A protein surface that mixes charged and oily side chains poses an awkward chemical problem: a partner must cover the nonpolar parts without stripping water from charges it cannot pair. The largely helical site considered here, on a carrier domain-containing protein from Gammaproteobacteria, was such a surface, and the binder was an antibody Fv. All structures and effects on binding were computed, and none was measured.

Target sequence: MTEQYQELVDWVITKKKLPVDFSLDQDLVDSGILDSLFFVEYVLMIQELSGKEIEVGEELLESTRSLTKVKTNFFQ

Starting antibody: VH: EVQLVQSGRGLVRPGGSLRLSCAASGFTDDGTKFSWVRQGPGMGLEWVSTINVSVGRTYYVDSVKGRFTISRDNSKDTLFLHMTSLRAEDTAVYYCAKILRDFSSGRYSVSWGQGTLVTVSS VL: DIVMTQSPSTLSASVGDRVTITCRASQSINNNLAWYQQKPGKAPKLLMYKASTLETGVPSRFSGSGSGTEFTLTISSLQTDDFATYYCQKTVGSRITFGPGTKVEIK

Computed backbone of the complex, before any changes:
């Protein structure tokens, strides 16, 4: 699971042109990194890399708003 | 068909060093990874190392950690595998591979080099 | 690390036979699996990706199925060109691990 999580992190860094040492705790919603178009790709990528089905609902944004939260919720 | 051009063959004694090279064309940074894959005589394919060129992150199979280094030159046209402390079990044909994966479309493509024979023998 | 396994290691078959090769991942990789064909002295050739999507130019007698941890490659009617070694490979992550291979030999 660790390498699949690293793949997600690297993909976000590449897609959003972030620094390689980008903080995993940073809020992706408040920073504007997760815009509505990118969010669809992001959720699909989390599902692909974690092997988990992701339920679309009110808690989805909150569980994914930082890369640390994604690790805790989908890659543990 | 081969789209990557590799260096010639190498013969080296145990404990020796060798650098493999792989010239790549048609390169893009986004989503591209380069890998070395080897195949010992009569053996299956073994992944050796990967570099994610967009972030510079490298990965190695455990048996080569600390001995092999994957790198890319500043021109972005040549991939290297620096091998040190070579052992008889490192004898193999070494392929470079250019890997593109587009998660949005699901497209996956691989371009292979022709292979470089490395022989580690007393 | 995700370990890839294949069965059988060697398979003897005749032209026209239906051939099935199995690949197993130690953890779920969804449909992130590629199949390769390799003939002696040649680099591997990609046959399909996403478990079942055929690469351009691959004959329709090749098909793939599976998701999660269990995958199959099927050749519906074996041709002389199909005698080769077949490898599965996980495409998720940067450790692009291969299965040990299945050699398809003439009976």
């Amino acid at each position: 699971m660790t390498e699949q999580y690293q793949e997600l992190v690297d993909w976000v860094i590449t897609k959003k042109k972030l620094p390689v040492d980008f903080s995993l705790d940073q809020d992706l919603v408040d920073s504007g990194i997760l815009d509505s178009l990118f969010f669809v790709e992001y959720v699909l990528m989390i599902q692909e890399l974690s092997g988990k089905e992701i339920e679309v609902g009110e808690e989805l944004l909150e569980s994914t708003r930082s890369l640390t939260k994604v690790k805790t919720n989908f890659f543990q | 068909e081969v789209q990557l051009v590799q260096s010639g063959r190498g013969l080296v004694r145990p404990g020796g060093s060798l650098r493999l090279s792989c010239a790549a064309s048609g390169f893009t940074d986004d989503g591209t990874k380069f890998s070395w894959v080897r195949q010992g005589p009569g053996m299956g394919l073994e992944w050796v190392s990967t570099i994610n060129v967009s972030v510079g992150r490298t990965y190695y199979v455990d048996s080569v950690k600390g001995r092999f280094t994957i790198s890319r030159d500043n021109s972005k046209d040549t991939l290297f595998l620096h091998m040190t402390s070579l052992r008889a079990e490192d004898t193999a044909v070494y392929y470079c591979a250019k890997i593109l994966r587009d998660f949005s479309s699901g497209r996956y493509s691989v371009s292979w080099g022709q292979g470089t024979l490395v022989t580690v023998s007393s | 690390d995700i370990v890839m396994t294949q069965s059988p290691s060697t398979l003897s078959a005749s032209v026209g036979d239906r051939v099935t090769i199995t690949c197993r991942a130690s953890q779920s990789i969804n449909n992130n699996l590629a199949w390769y064909q390799q003939k002696p002295g040649k680099a591997p050739k990609l046959l399909m990706y996403k478990a079942s999507t055929l690469e351009t130019g691959v004959p329709s007698r090749f098909s793939g199925s599976g998701s999660g941890t269990e995958f199959t490659l099927t050749i519906s009617s074996l041709q002389t060109d199909d005698f080769a070694t077949y490898y599965c490979q996980k495409t998720v992550g940067s450790r692009i691990t291969f299965g040990p291979g299945t050699k398809v030999e003439i009976k």

Residues are numbered sequentially along each chain, rather than by an antibody convention. Binder residues are marked heavy or light, and all others belong to the target.

The first variant was heavy G31Y + heavy N52I. The glycine, in CDR-H1, had made no lasting contact, and the asparagine, in CDR-H2, had only grazed D10. The predicted affinity exceeded that of the starting design, and both mutations were kept. Heavy Y31 lay against E7, D10, W11 and T14, heavy I52 still only grazed D10, and heavy S54 gained a hydrogen bond to T14. The ring plausibly covered helix surface that glycine had left bare, although neither mutation was tested alone.

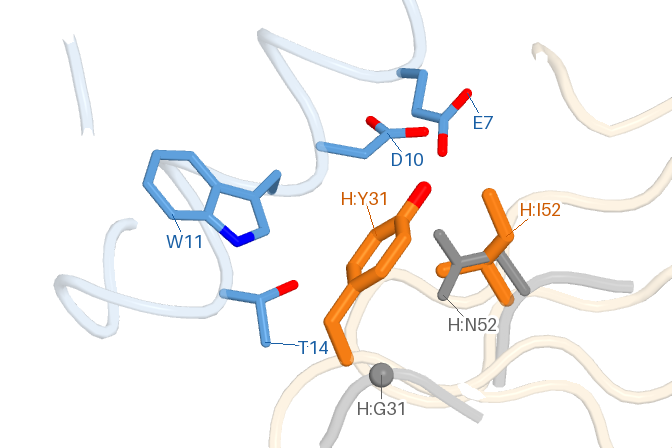
Heavy G31Y + heavy N52I near target E7, D10, W11 and T14, with old side chains in gray, new ones in orange and target residues in blue. Each close-up shows one of several predicted models, with close polar atoms joined by dashes; only those that persist from model to model count as bonds in the text.

Heavy D30R + heavy Y31E replaced an aspartate paired with K15 and the tyrosine beside it. The modelled result was a large loss of binding. Heavy E31 took over the salt bridge to K15, while heavy R30 merely brushed I13 and T14. One ion pair had been traded for another, apparently leaving nothing to make up for the lost ring.

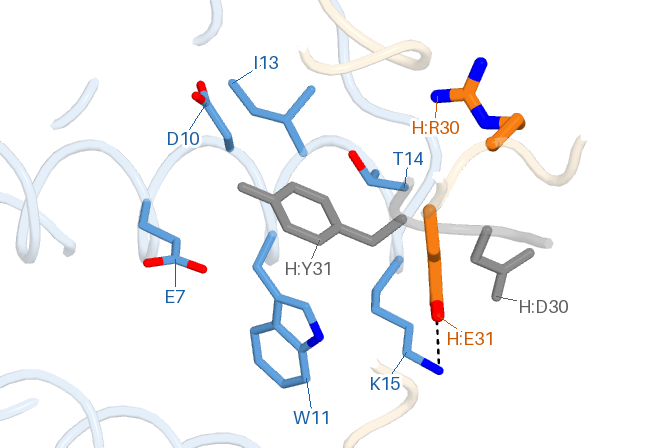
Heavy D30R + heavy Y31E beside target E7, D10, W11, I13, T14 and K15.

In heavy S54T + heavy F103Y, the serine had hydrogen-bonded to T14, and the CDR-H3 phenylalanine had rested on M45 and E48. The pair was expected to leave the complex about as strong as before, and was not adopted. Heavy T54 preserved the serine's contacts, and heavy Y103 added a hydrogen bond to E7 and contact with W11. The new bond may only have repaid the cost of removing water from its partners.

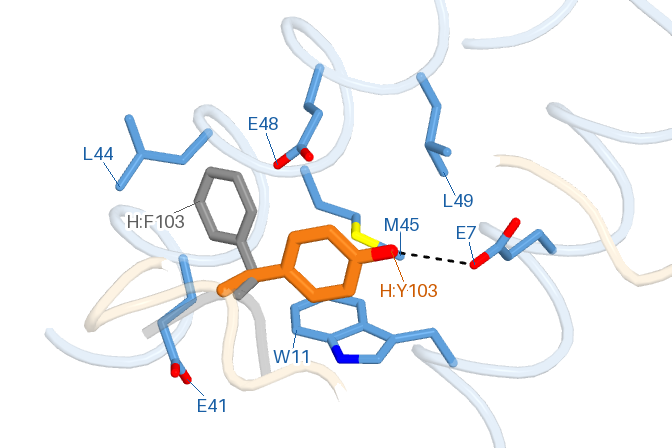
Heavy F103Y among target E7, W11, M45, E48 and L49.

Next came heavy V55M + light V92T + light G93R. Heavy V55 had leaned on D10 and I13. In CDR-L3, light V92 had skimmed Q4, E7 and L49, and the backbone of light G93 had hydrogen-bonded to E7. The predicted affinity trailed that of the best design so far by a wide margin. The variant could not be placed reliably on the target, so no contacts explained the loss.

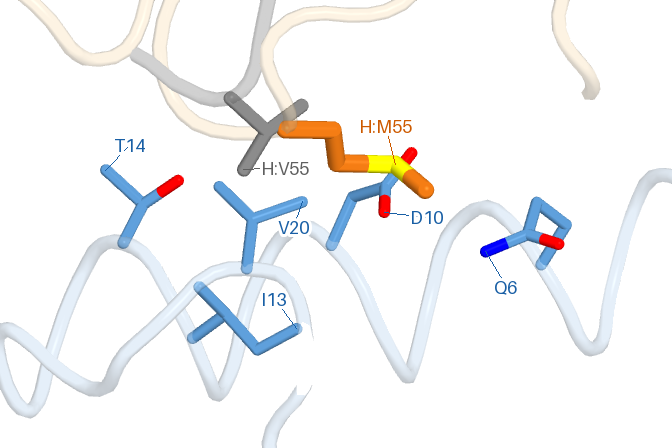
Heavy V55M near target Q6, D10, I13, T14 and V20, with the variant laid onto the earlier design's pose.

Heavy Y31N + light S28Q + light K90Y altered the ring on the helix, a serine with no stable contact, and a lysine at the edge of E3. Were the binder to take on these mutations, the predicted result would be much weaker binding. Heavy N31 held no steady contact, and light Q28 and light Y90 only brushed G51 and Q4, respectively. Heavy D30 gained contact with T14, probably a poor substitute for the ring's broad coverage.

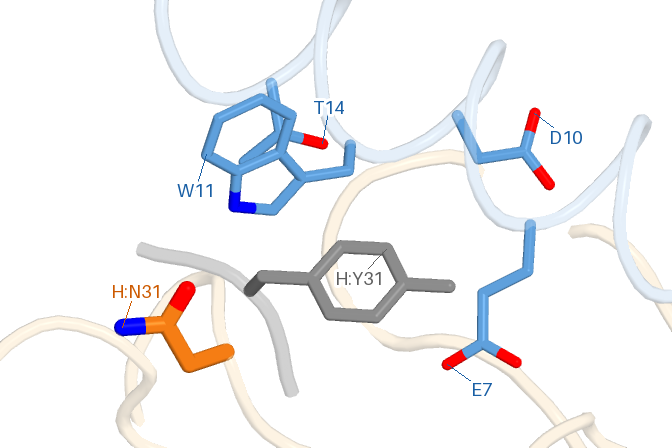
Heavy Y31N opposite target E7, D10, W11 and T14.

Heavy Y59R + light G93S changed a CDR-H2 tyrosine that grazed Q6 and D10, together with the glycine bonded to E7. This pair was expected to weaken the complex. Heavy R59 formed a salt bridge with E3, and the backbone bond to E7 passed from light position 93 to light S94. An exposed ion pair often gains little over separately hydrated charges, and this one may not have offset the adjustment in the light-chain loop.

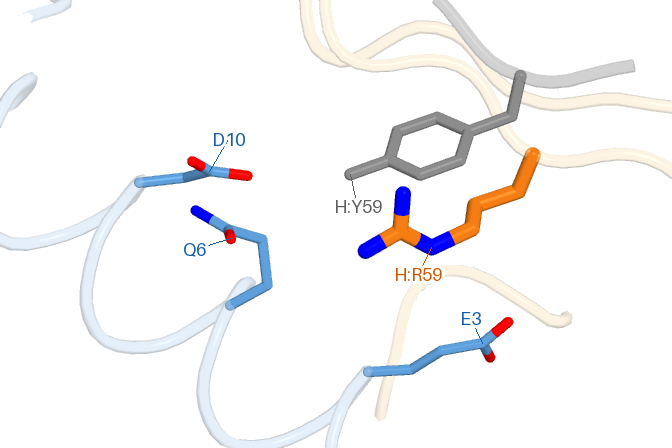
Heavy Y59R with target E3, Q6 and D10.

In heavy K33T + light N30M, the lysine had formed a salt bridge with E7, and the CDR-L1 asparagine had lightly touched E48 and G51. The computed affinity fell below that of the best design so far. Light M30 settled against Q47 and G51, but heavy T33 lost hold of the target. Short and uncharged, threonine could not replace the lysine's ion pair, which was a likely cost.

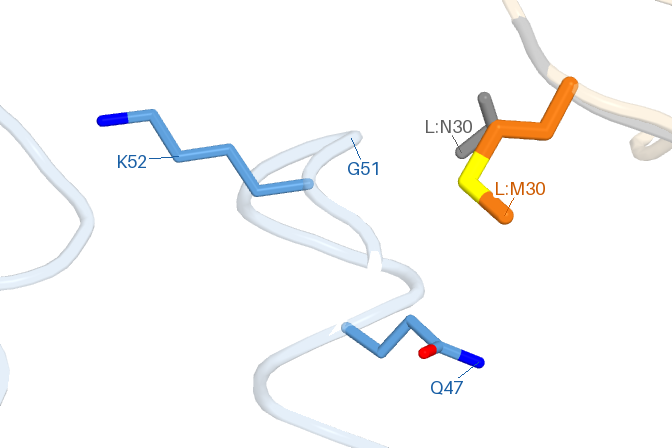
Light N30M near target Q47, G51 and K52, with the old binder laid onto the new pose.

Heavy Y31H + heavy V55I + light G93L revisited the ring spanning E7 to T14, the valine on D10 and I13, and the glycine at E7. A large loss of binding was predicted. No dependable arrangement of the complex emerged. A smaller ring or crowding at the former glycine could have contributed, but the effects could not be separated.

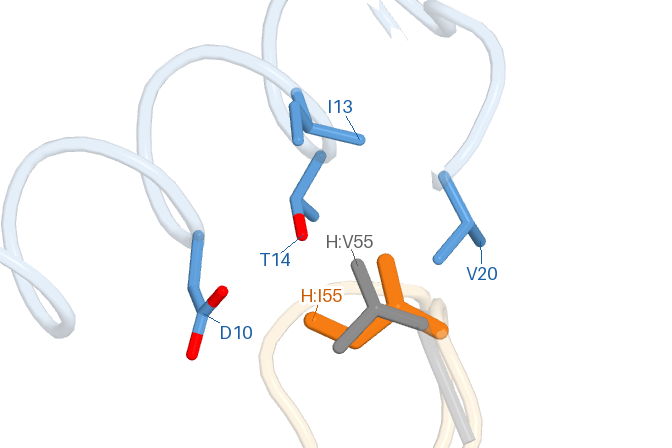
Heavy V55I beside target D10, I13, T14 and V20.

The next variant combined heavy S54E + heavy R57L + heavy F103Y. The serine had bonded to T14, the arginine had lain against Q6 and formed a salt bridge with D10, and the phenylalanine had covered M45 and E48. The combination was expected to strengthen the complex, and it became the best design so far. Heavy E54 paired with K17, heavy L57 contacted D10 and V20, and heavy Y103 bonded to E7 while lying against M45, E48 and L49.

Neighbors adjusted too. Heavy Y59 now hydrogen-bonded to D10, heavy I52 closed onto it, and heavy V55 moved from D10 to T14. The salt bridge from heavy R101 to E48 and the bond from light G93 to E7 disappeared. Heavy F103Y had brought no net gain alongside heavy S54T, which hinted that the CDR-H2 mutations mattered, alone or in concert with it.

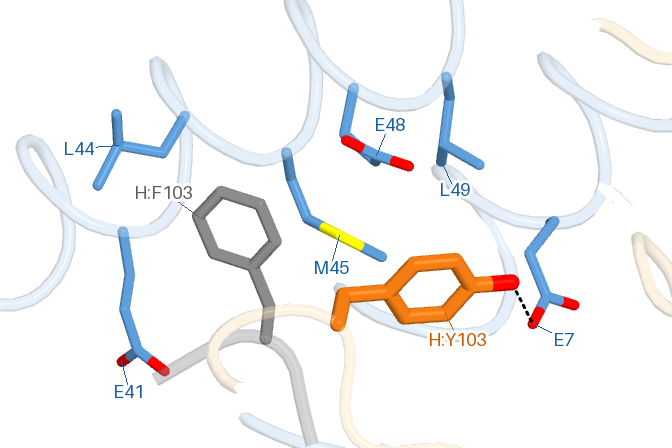
Heavy F103Y amid target E7, L44, M45, E48 and L49.

Heavy D30G + light I29Y + light G93I changed three residues with only glancing contacts, the first at T14 and K17, the second at Q4, and the third at E3 and E7. The predicted affinity was far below that of the best design so far, and the variant found no convincing position on the target. Contacts offered no explanation, though adding or removing a glycine can alter the shapes a loop adopts.

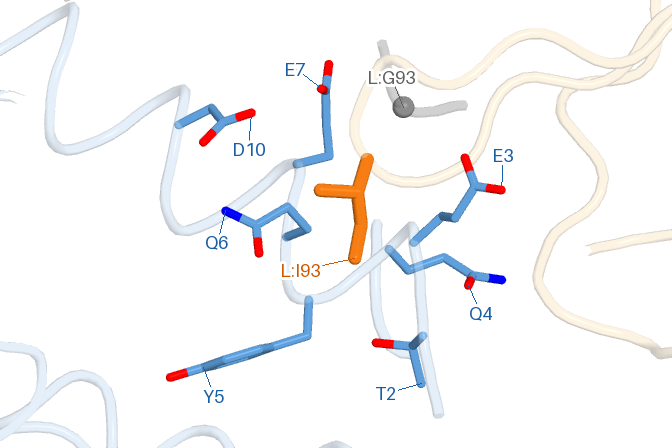
Light G93I near target E3, Q4, Q6 and E7, with the variant laid onto the earlier design's pose.

In heavy Y31V + light R95H, the tyrosine had by now been hydrogen-bonding to E7 as well as covering W11 and T14, while the arginine had scarcely reached E3. The modelled result was a severe loss of binding, with the antibody's placement left uncertain. Valine lacks both the tyrosine's reach and its hydroxyl, a plausible but unconfirmed cause.

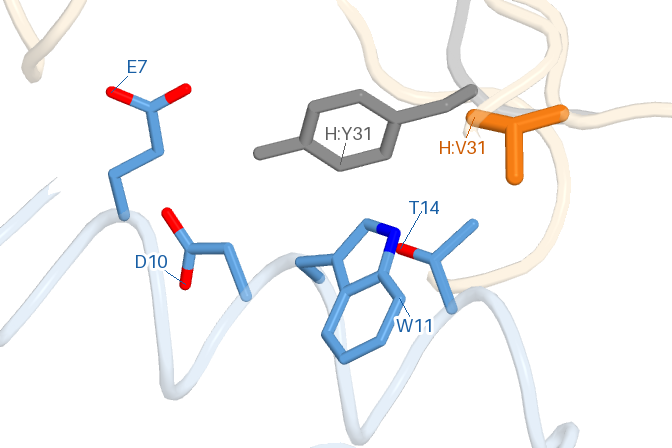
Heavy Y31V facing target E7, D10, W11 and T14.

Heavy K33F + light R95N replaced the lysine paired with E7 and the same marginal arginine. These mutations were expected to weaken the complex greatly. The antibody sat differently, with light N95 bonded to E3 and heavy F33 making no lasting contact. Like threonine before it, phenylalanine offered E7 no countercharge, which may have helped unsettle the interface.

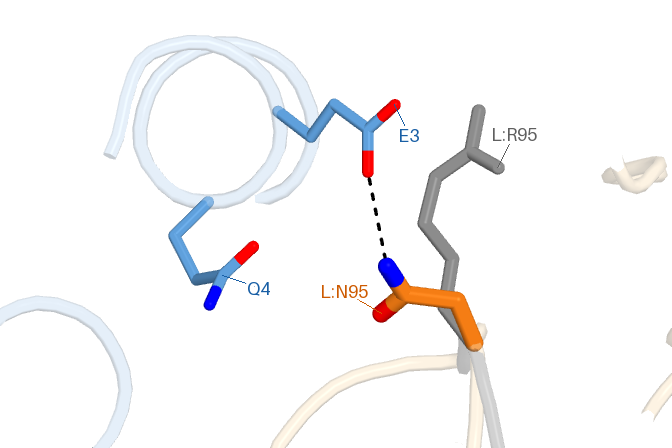
Light R95N near target E3 and Q4, with the old binder laid onto the new pose.

Heavy Y31N + heavy L57I exchanged the tyrosine on E7, W11 and T14 and the leucine on D10 and V20. The computed affinity lagged far behind that of the best design so far. In an altered pose, heavy I57 touched D10 and T14 but no longer V20, and heavy N31 again found no stable partner. The asparagine's amide was presumably too small to stand in for the ring.

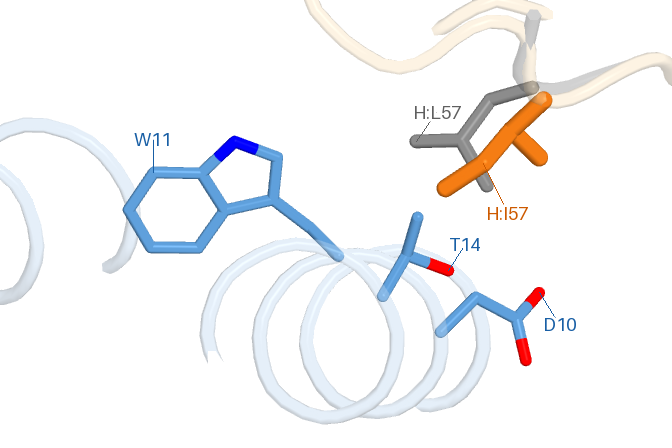
Heavy L57I with target D10, W11 and T14, the old binder laid onto the new pose.

Light N32Y + light I96L changed residues in CDR-L1 and CDR-L3 that had no persistent target contact at this stage. The predicted result was an improvement in binding, and both were carried forward. Light Y32 lay against E48 and L49 and hydrogen-bonded to the side chain and backbone of E48, while light L96 stayed out of contact. Light N30 gained bonds to Q4 and the L49 backbone, and light V92 met E3. The tyrosine seemed to bridge a gap that asparagine had left, though an indirect contribution from the leucine could not be excluded.

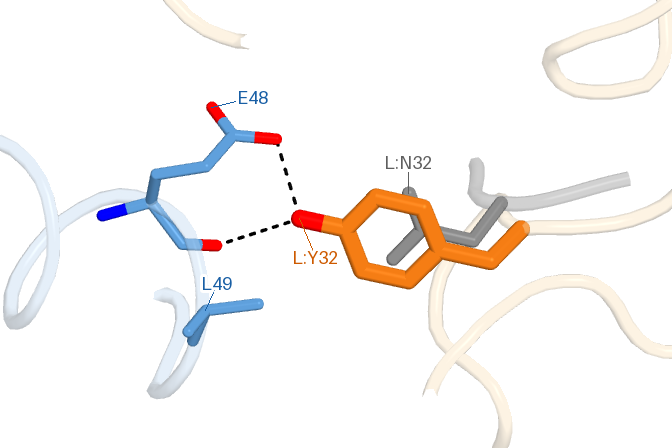
Light N32Y beside target E48 and L49.

Heavy Y31F + heavy Y59W removed two hydroxyls. Heavy Y31 had bonded to the side chain and backbone of E7 while covering D10, W11 and T14, and heavy Y59 had bonded to and rested on D10. The pair was expected to weaken the complex substantially. Heavy F31 turned up against L44, heavy W59 lay on E7, and heavy I52 lost D10. Aromatic bulk alone appeared insufficient, perhaps because the hydroxyls had fixed the rings in place.

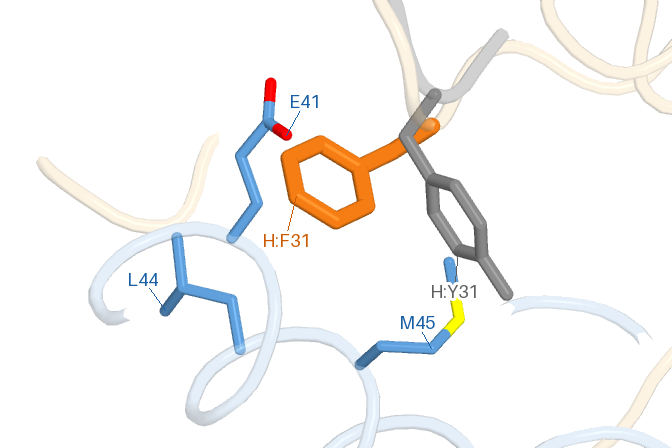
Heavy Y31F near target E41, L44 and M45, with the old binder laid onto the new pose.

The best design overall carried heavy G31Y + N52I + S54E + R57L + F103Y and light N32Y + I96L. Its interface was modelled with confidence, and its predicted binding far surpassed that of the start.

Final antibody: VH: EVQLVQSGRGLVRPGGSLRLSCAASGFTDDYTKFSWVRQGPGMGLEWVSTIIVEVGLTYYVDSVKGRFTISRDNSKDTLFLHMTSLRAEDTAVYYCAKILRDYSSGRYSVSWGQGTLVTVSS VL: DIVMTQSPSTLSASVGDRVTITCRASQSINNYLAWYQQKPGKAPKLLMYKASTLETGVPSRFSGSGSGTEFTLTISSLQTDDFATYYCQKTVGSRLTFGPGTKVEIK

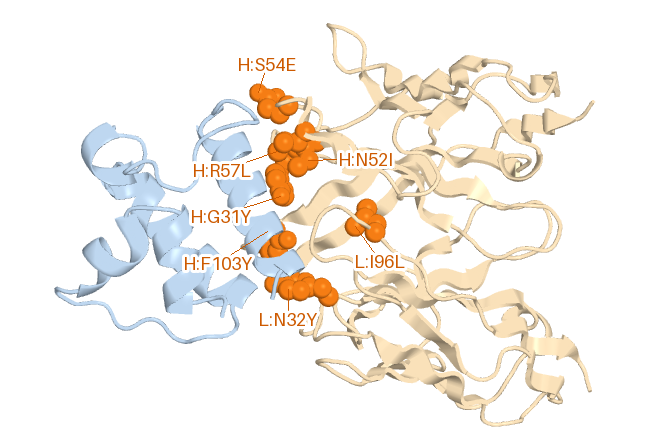
The whole final complex, with the target in pale blue, the binder in pale orange and side chains that differ from the start as orange spheres.

For this target, the predictions favored tyrosines that covered surface while hydrogen-bonding to carboxylates: heavy Y31 on the helix from E7 to T14, heavy Y59 at D10, heavy Y103 between E7 and M45, and light Y32 at E48 and L49. Aliphatic side chains at heavy 52, 55 and 57 lined D10, T14 and V20. Complementary charges completed the interface, with heavy K33 at E7, light K90 at E3, and the acidic heavy D30 and heavy E54 at K15 and K17.

The predictions disfavored every variant that replaced heavy Y31, removed the charge of heavy K33 or gave light G93 a side chain, although each also carried other mutations. A new salt bridge or hydrogen bond did not by itself ensure better predicted binding. The favored designs added nonpolar coverage while keeping polar partners for the target's central carboxylates.